# Minibinder edits against a DUF3303 domain-containing protein

The target was a DUF3303 domain-containing protein from Methanosarcinaceae.

Target sequence: MLFMDIITWEPKDNDEVTRRYSEWSWPDSVEVISEWTDLSTCRYVAVVDIKDSESYAIAALPWKDICHIETFPVMETPKLMAMMSEYV

Starting binder: SPELERLVAQARATGDEDFIFLMEFAAFQTRDAMVPGASEERILRARQRASRGIEGAFILSSVPLEEKRSFARRIDRLFDEQLEAARAAQ

Every structure and every shift in binding described here came from prediction, not measurement.

## F21L and D32N

The starting binder, the initial baseline, received F to L at position 21 and D to N at position 32, both in helix 2. F21 had rested against target M1, F3, I50, K51, D52 and S53, while D32 had formed a salt bridge with target K64.

The variant was predicted to reduce affinity sharply and was dropped. It could not be placed reliably on the target, so no contacts explained the loss.

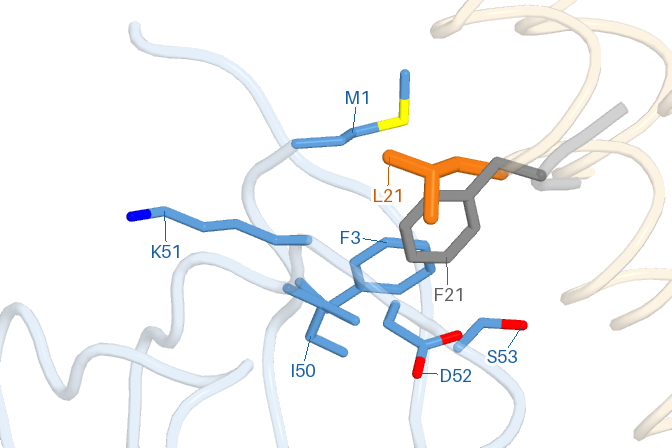
F21L with the old side chain in gray, the new one in orange, and target M1, F3 and I50 to S53 in blue. Dashes in these pictures mark polar contacts in a single prediction; a bond that most other predictions lack is treated as absent in the text.

## Q48R and R49N

Binder helix 3 received Q to R at position 48 and R to N at position 49. Q48 had lacked a stable partner. R49 had hydrogen-bonded to the target's I69 backbone, close to the positive charge of its K64.

The edits tightened the predicted hold on the target, and the variant became the baseline. R48 found no lasting contact, while N49 bonded to the backbone of target I69 and T71. Added bonding and less repulsion may have helped, though neither edit was tested alone.

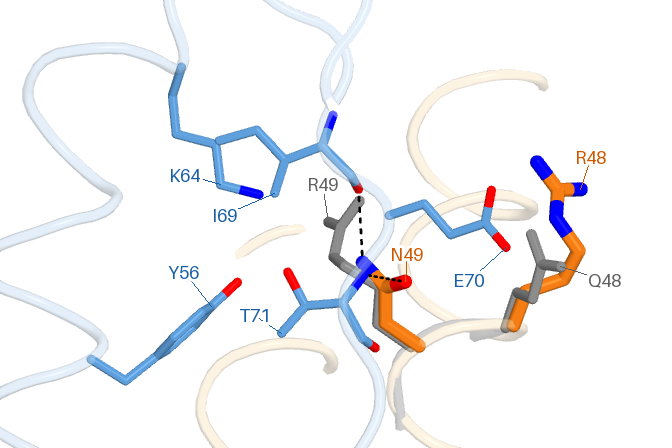
R49N and Q48R with target K64, I69, E70 and T71.

## F21L and F25L

This variant combined F to L at position 21 with F to L at position 25. F21 had covered the target patch of M1, F3 and I50 to S53, and F25 had touched target F3, Y56 and T71.

Following these edits, the complex showed impaired predicted binding, and the baseline stayed. L21 no longer reached target S53, L25 missed target T71, and nearby hydrogen bonds rearranged. The leucines probably filled this surface less completely than the rings.

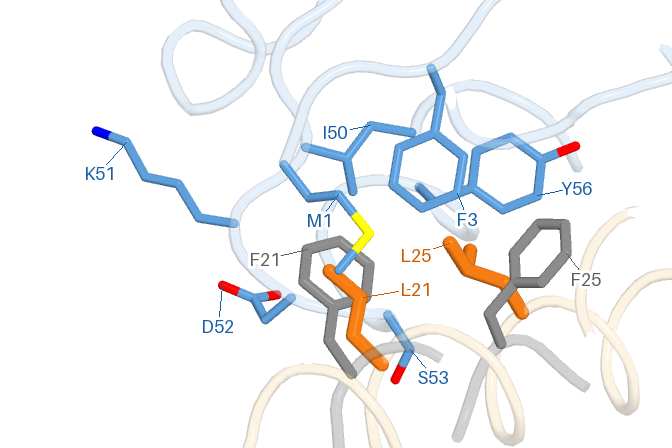
F21L and F25L with target M1, F3, S53 and Y56.

## D18R and I59Q

The edits were D to R at position 18, in helix 2, and I to Q at position 59, in helix 3. D18 had leaned on target M1, while I59 had only grazed target L80 and M83.

The computed binding outlook was strongly negative, and neither edit was kept. R18 added contact with target M83 but approached target K79, and Q59 had no consistent partner. Repulsion between arginine and lysine may have contributed.

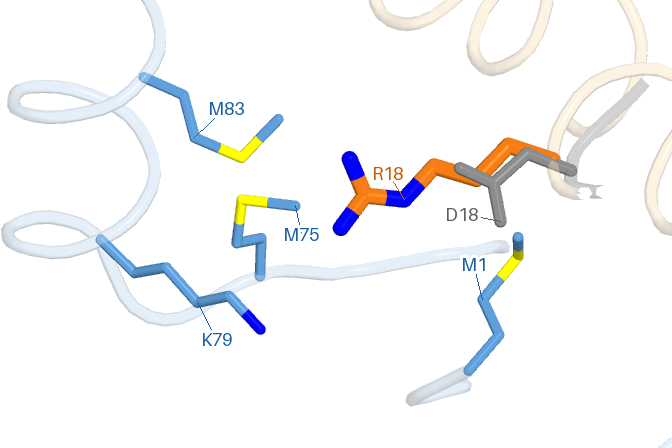
D18R with target M1, M75, K79 and M83.

## L22M and F25H

Binder helix 2 took L to M at position 22 and F to H at position 25. L22 had contacted target M1, F3 and P73, and F25 had met target F3, Y56 and T71.

Predicted binding was far worse than that of the baseline, which was retained. M22 lost target P73, and H25 lost target T71. A flexible methionine and a more polar ring probably fitted this largely hydrophobic surface less well.

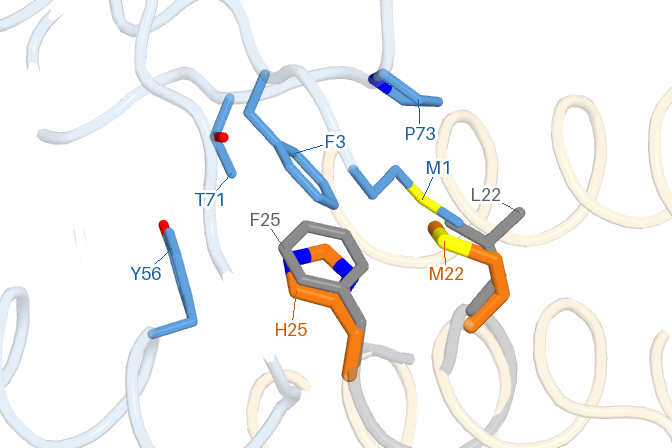
F25H and L22M with target M1, F3, Y56, T71 and P73.

## F21W and N49R

This variant carried F to W at position 21 and N to R at position 49. F21 had occupied the patch around target F3 and I50, and N49 had bonded to the target backbone at I69 and T71.

The change was modelled as strongly affinity-reducing and was discarded. W21 kept the old contacts and added a hydrogen bond to the target's K51 backbone. R49 lost the T71 bond and returned a positive charge near target K64, a plausible cost, although tryptophan's bulk could also have mattered.

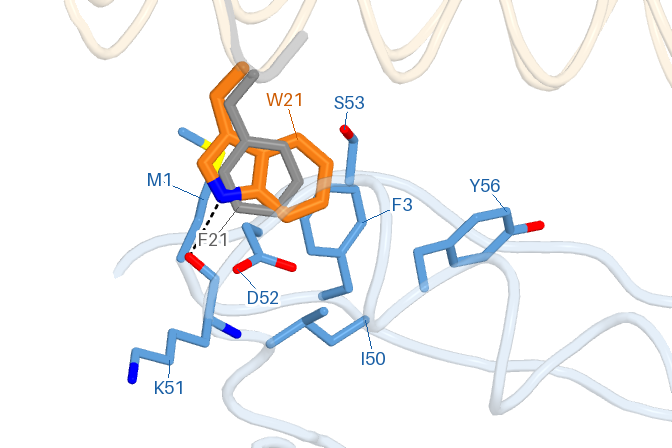
F21W with target M1, F3, I50 to S53 and Y56.

## L22K and N49E

The binder received L to K at position 22 and N to E at position 49. L22 had sat against target M1, F3 and P73, and N49 had engaged the target's I69 and T71 backbone.

The edits left the predicted hold much looser, so the baseline stood. No dependable bound structure emerged. On chemical grounds, lysine may have been costly among nonpolar residues, and glutamate's charged side chain could not donate hydrogen bonds as asparagine's could.

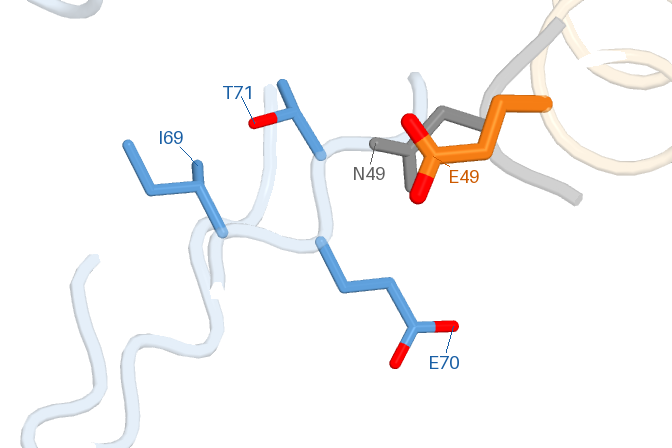
N49E with target I69, E70 and T71.

## F28S and L60Y

Here F to S at position 28, in helix 2, accompanied L to Y at position 60, in helix 3. F28 had lain across target Y56, A57, L61 and K64, and L60 against target M1 and M83.

After these edits, modelled binding was badly impaired, and both were dropped. S28 merely brushed target A57. Y60 touched target M1 and M75 and bonded to the V74 backbone. Those contacts seemingly could not offset the lost hydrophobic cover.

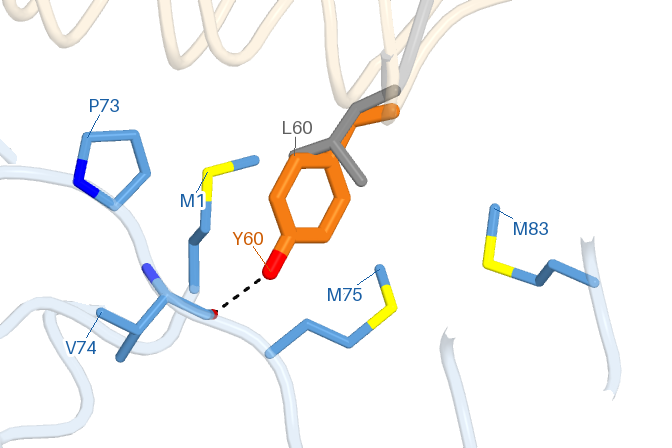
L60Y with target M1, V74, M75 and M83.

## D18E and R45Q

The edits were D to E at position 18 and R to Q at position 45, the latter in helix 3. D18 had touched target M1, and R45 had lain against target H68 and hydrogen-bonded to it.

The predicted outlook for binding was negative, leaving the baseline in place. Both new residues preserved those contacts, and Q45 also reached target I69 and E70. Binder L22 slipped off target F3, but the contacts offered no clear explanation.

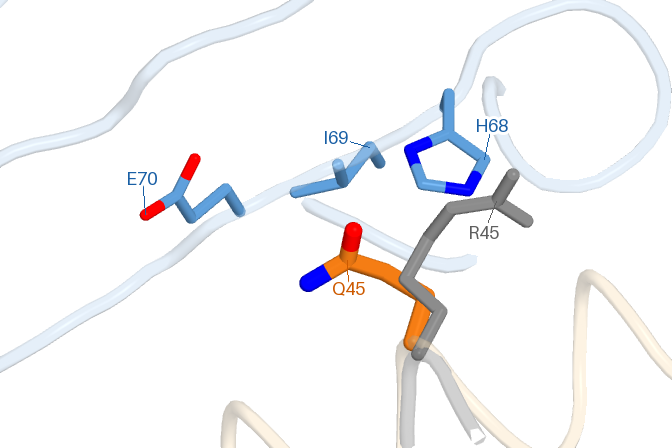
R45Q with target H68, I69 and E70.

## Q29V and R52Y

This variant paired Q to V at position 29, in helix 2, with R to Y at position 52, in helix 3. Q29 had hydrogen-bonded to target Y56. R52 had made a salt bridge with target E70 and touched target F72.

Computed binding was worse than the baseline's, and the pair was set aside. V29 only skimmed Y56, while Y52 kept F72 and hydrogen-bonded to E70. Losing the Y56 bond, the salt bridge or both probably accounted for the decline.

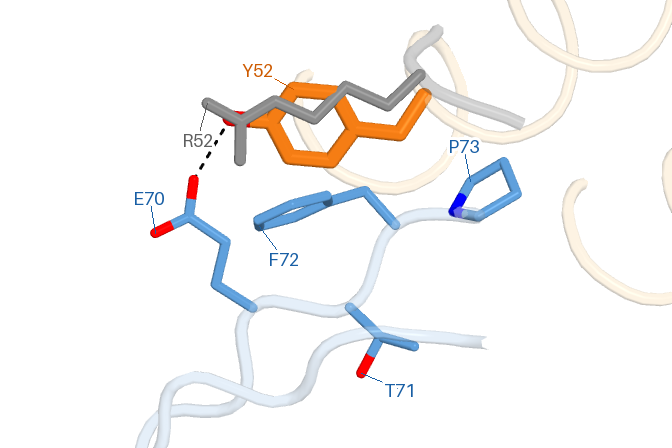
R52Y with target E70, T71, F72 and P73.

## Q29M and D32Y

Binder helix 2 received Q to M at position 29 and D to Y at position 32. Q29 had bonded to target Y56, and D32 had paired with the charge of target K64.

The variant was predicted to lower affinity greatly and was not kept. M29 made only faint contact with target Y56 and T71. Y32 touched K64 without a salt bridge, and binder R42 now lay near that lysine. Polar interactions had apparently been traded for little new packing.

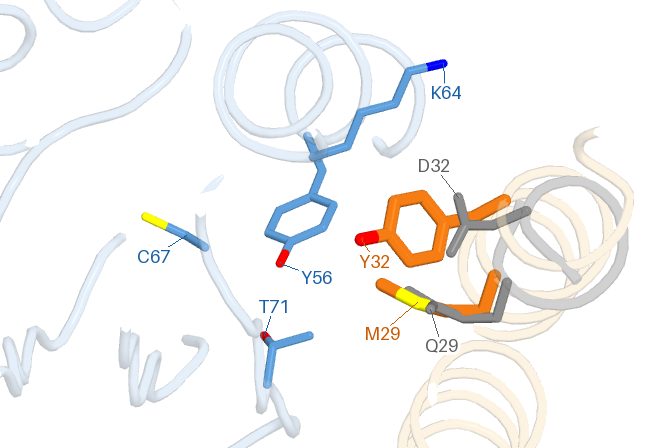
D32Y and Q29M with target Y56, K64, C67 and T71.

## F21H and E24L

The edits were F to H at position 21 and E to L at position 24, both in helix 2. F21 had spanned target M1, F3 and I50 to S53, and E24 had hydrogen-bonded to target S53.

They loosened the modelled hold considerably and were discarded. H21 packed only against M1, with its backbone bonding to S53, which L24 scarcely reached. Binder F28 shifted from target Y56, A57 and L61 toward S53 and E54, suggesting that the helix had lost its seating.

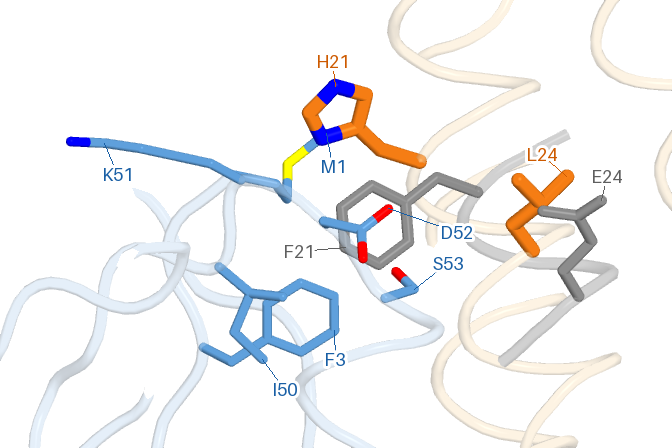
F21H and E24L with target M1, F3 and I50 to S53.

## D32W and R52N

This variant carried D to W at position 32 and R to N at position 52. The old residues had formed salt bridges with target K64 and E70 respectively, and R52 had also touched target F72.

Following the edits, the complex showed improved predicted binding, and the variant became the baseline. W32 lay against target L61 and K64, while N52 kept F72 and bonded to the target's T71 backbone. Broader nonpolar contact and a backbone hydrogen bond may together have outweighed the salt bridges.

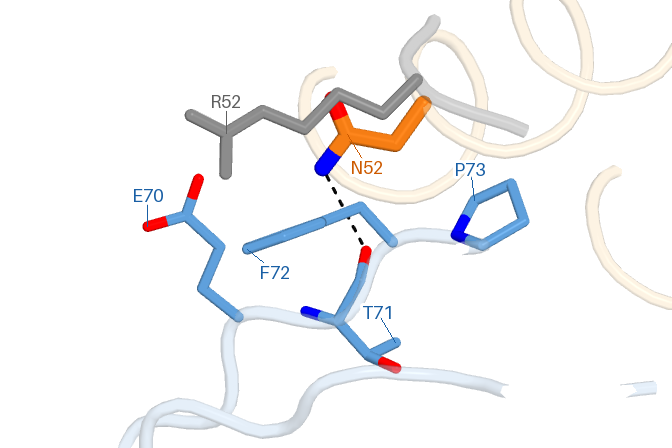
R52N with target E70, T71, F72 and P73.

## W32Q and N49R

The binder took W to Q at position 32 and N to R at position 49. W32 had covered target L61 and K64, and N49 had bonded to the target's I69 and T71 backbone.

The modelled binding outlook was very poor, and the baseline remained. Q32 lost L61, while R49 again sat near K64 and lacked the T71 bond. Reduced packing and charge repulsion were both plausible causes.

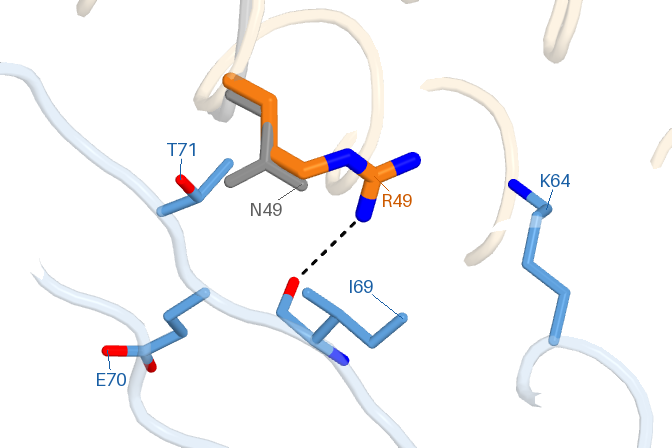
N49R with target K64, I69, E70 and T71.

## F28L and Q29N

Here F to L at position 28 came with Q to N at position 29. F28 had contacted target Y56, A57, L61 and K64, and Q29 had hydrogen-bonded to Y56.

Predicted binding was better than that of the baseline, which this variant replaced. L28 settled on target S53, Y56 and A57, and N29 kept the bond. Binder W32 spread onto Y56 and A57, and binder N52 gained a bond to target E70. The smaller side chains may have made room for the tryptophan.

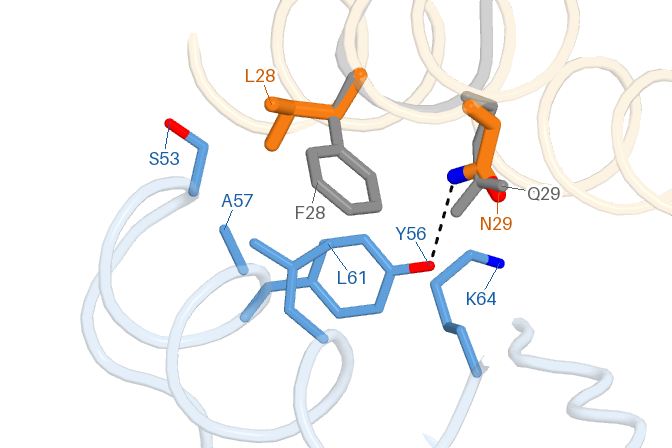
F28L and Q29N with target S53, Y56, A57, L61 and K64.

## D18W and W32M

The edits were D to W at position 18 and W to M at position 32. D18 had touched target M1, and W32 had covered target Y56, A57, L61 and K64.

The change was computed to be strongly affinity-reducing and was dropped. W18 added target M75 and M83, but M32 lost A57 and binder L60 left target M1. Methionine may have replaced the broad ring poorly, or W18 may have displaced L60.

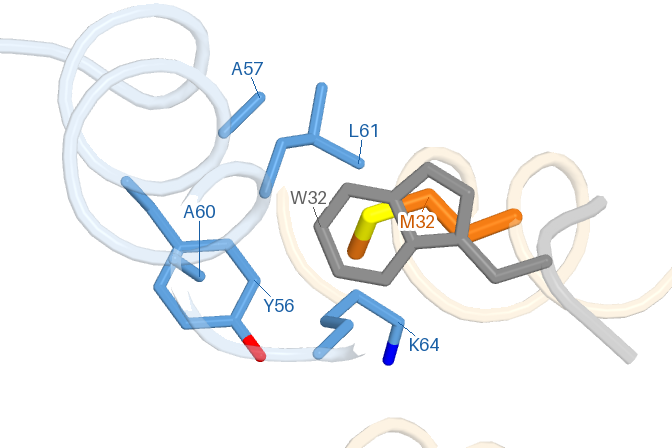
W32M with target Y56, A57, A60, L61 and K64.

## L22W and N52V

This variant combined L to W at position 22 with N to V at position 52. L22 had nestled against target M1, F3 and P73. N52 had touched target F72 and bonded to target E70 and the T71 backbone.

The expected hold became far looser, and the baseline was kept. The binder's placement was too uncertain to read contacts from. Tryptophan may have been too large, and valine's side chain could not form hydrogen bonds.

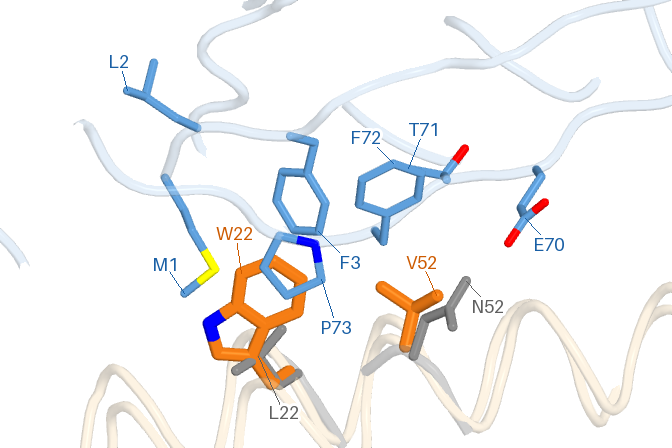
N52V and L22W laid onto the earlier design's pose, with target M1, F3 and E70 to P73.

## F21I and R48E

The binder received F to I at position 21 and R to E at position 48. F21 had filled the patch around target F3 and I50, and in this baseline R48 had formed a salt bridge with target E70.

With these edits, predicted binding was severely impaired, and neither was retained. I21 made only glancing contacts, E48 faced the like charge of E70, and binder N29 and W32 lost interactions with target Y56. Poor filling and repulsion probably both contributed.

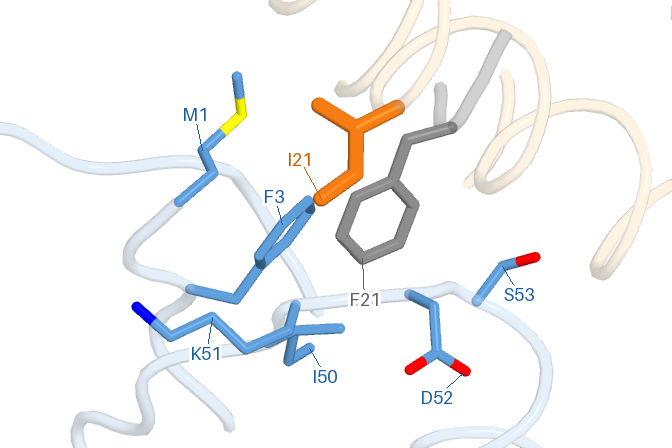
F21I with target M1, F3 and I50 to S53.

## F21M and L22F

The edits were F to M at position 21 and L to F at position 22. Both old residues had touched target M1 and F3, with F21 extending to target I50 to S53 and L22 to target P73.

The predicted binding outlook was strongly negative, and the baseline stayed. F22 kept the leucine's partners, but M21 lost target M1, K51 and S53, and binder N29 lost its bond to target Y56. Removing the ring at position 21 may have unsettled the helix.

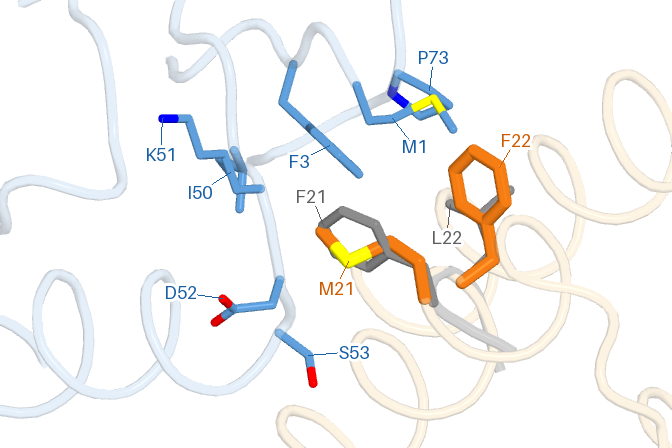
F21M and L22F with target M1, F3, I50 to S53 and P73.

## F28L, Q29N, D32W, Q48R, R49N and R52N together

The best design carried these six edits. It was predicted to bind far better than the start, with a confidently modelled interface.

Final binder: SPELERLVAQARATGDEDFIFLMEFAALNTRWAMVPGASEERILRARRNASNGIEGAFILSSVPLEEKRSFARRIDRLFDEQLEAARAAQ

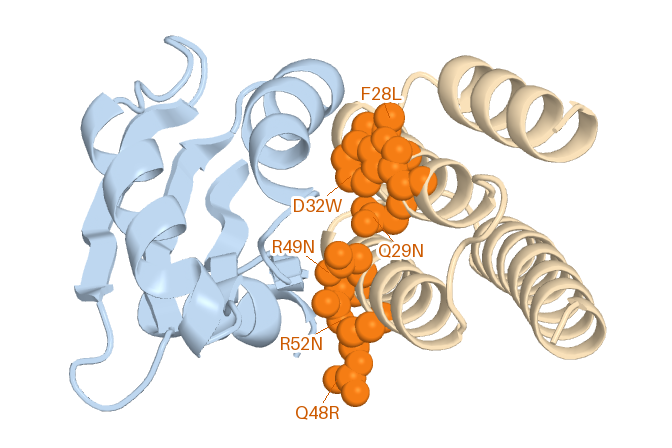
The whole final complex, with the target in pale blue, the binder in pale orange and side chains that differ from the start as orange spheres.

Because edits came in pairs, preferences at single positions remained inferences. On binder helix 2, the predictions favored hydrophobic F21, L22 and F25 around target F3, and a compact L28 beside a broad W32 over target Y56 and A57. Polar E24 and N29 supplied hydrogen bonds to target S53 and Y56. On helix 3, they favored short, neutral amides at positions 49 and 52 for the target backbone at I69 and T71, with arginines at 45 and 48 facing target H68 and E70.

The predictions disfavored variants that replaced binder F21, L22 or F25, shrank position 28 to serine, lost hydrogen bonding at position 29, or gave up W32. They also argued against bringing like charges together: arginine at binder position 49 or 18 near target K64 or K79, and glutamate at binder position 48 near target E70.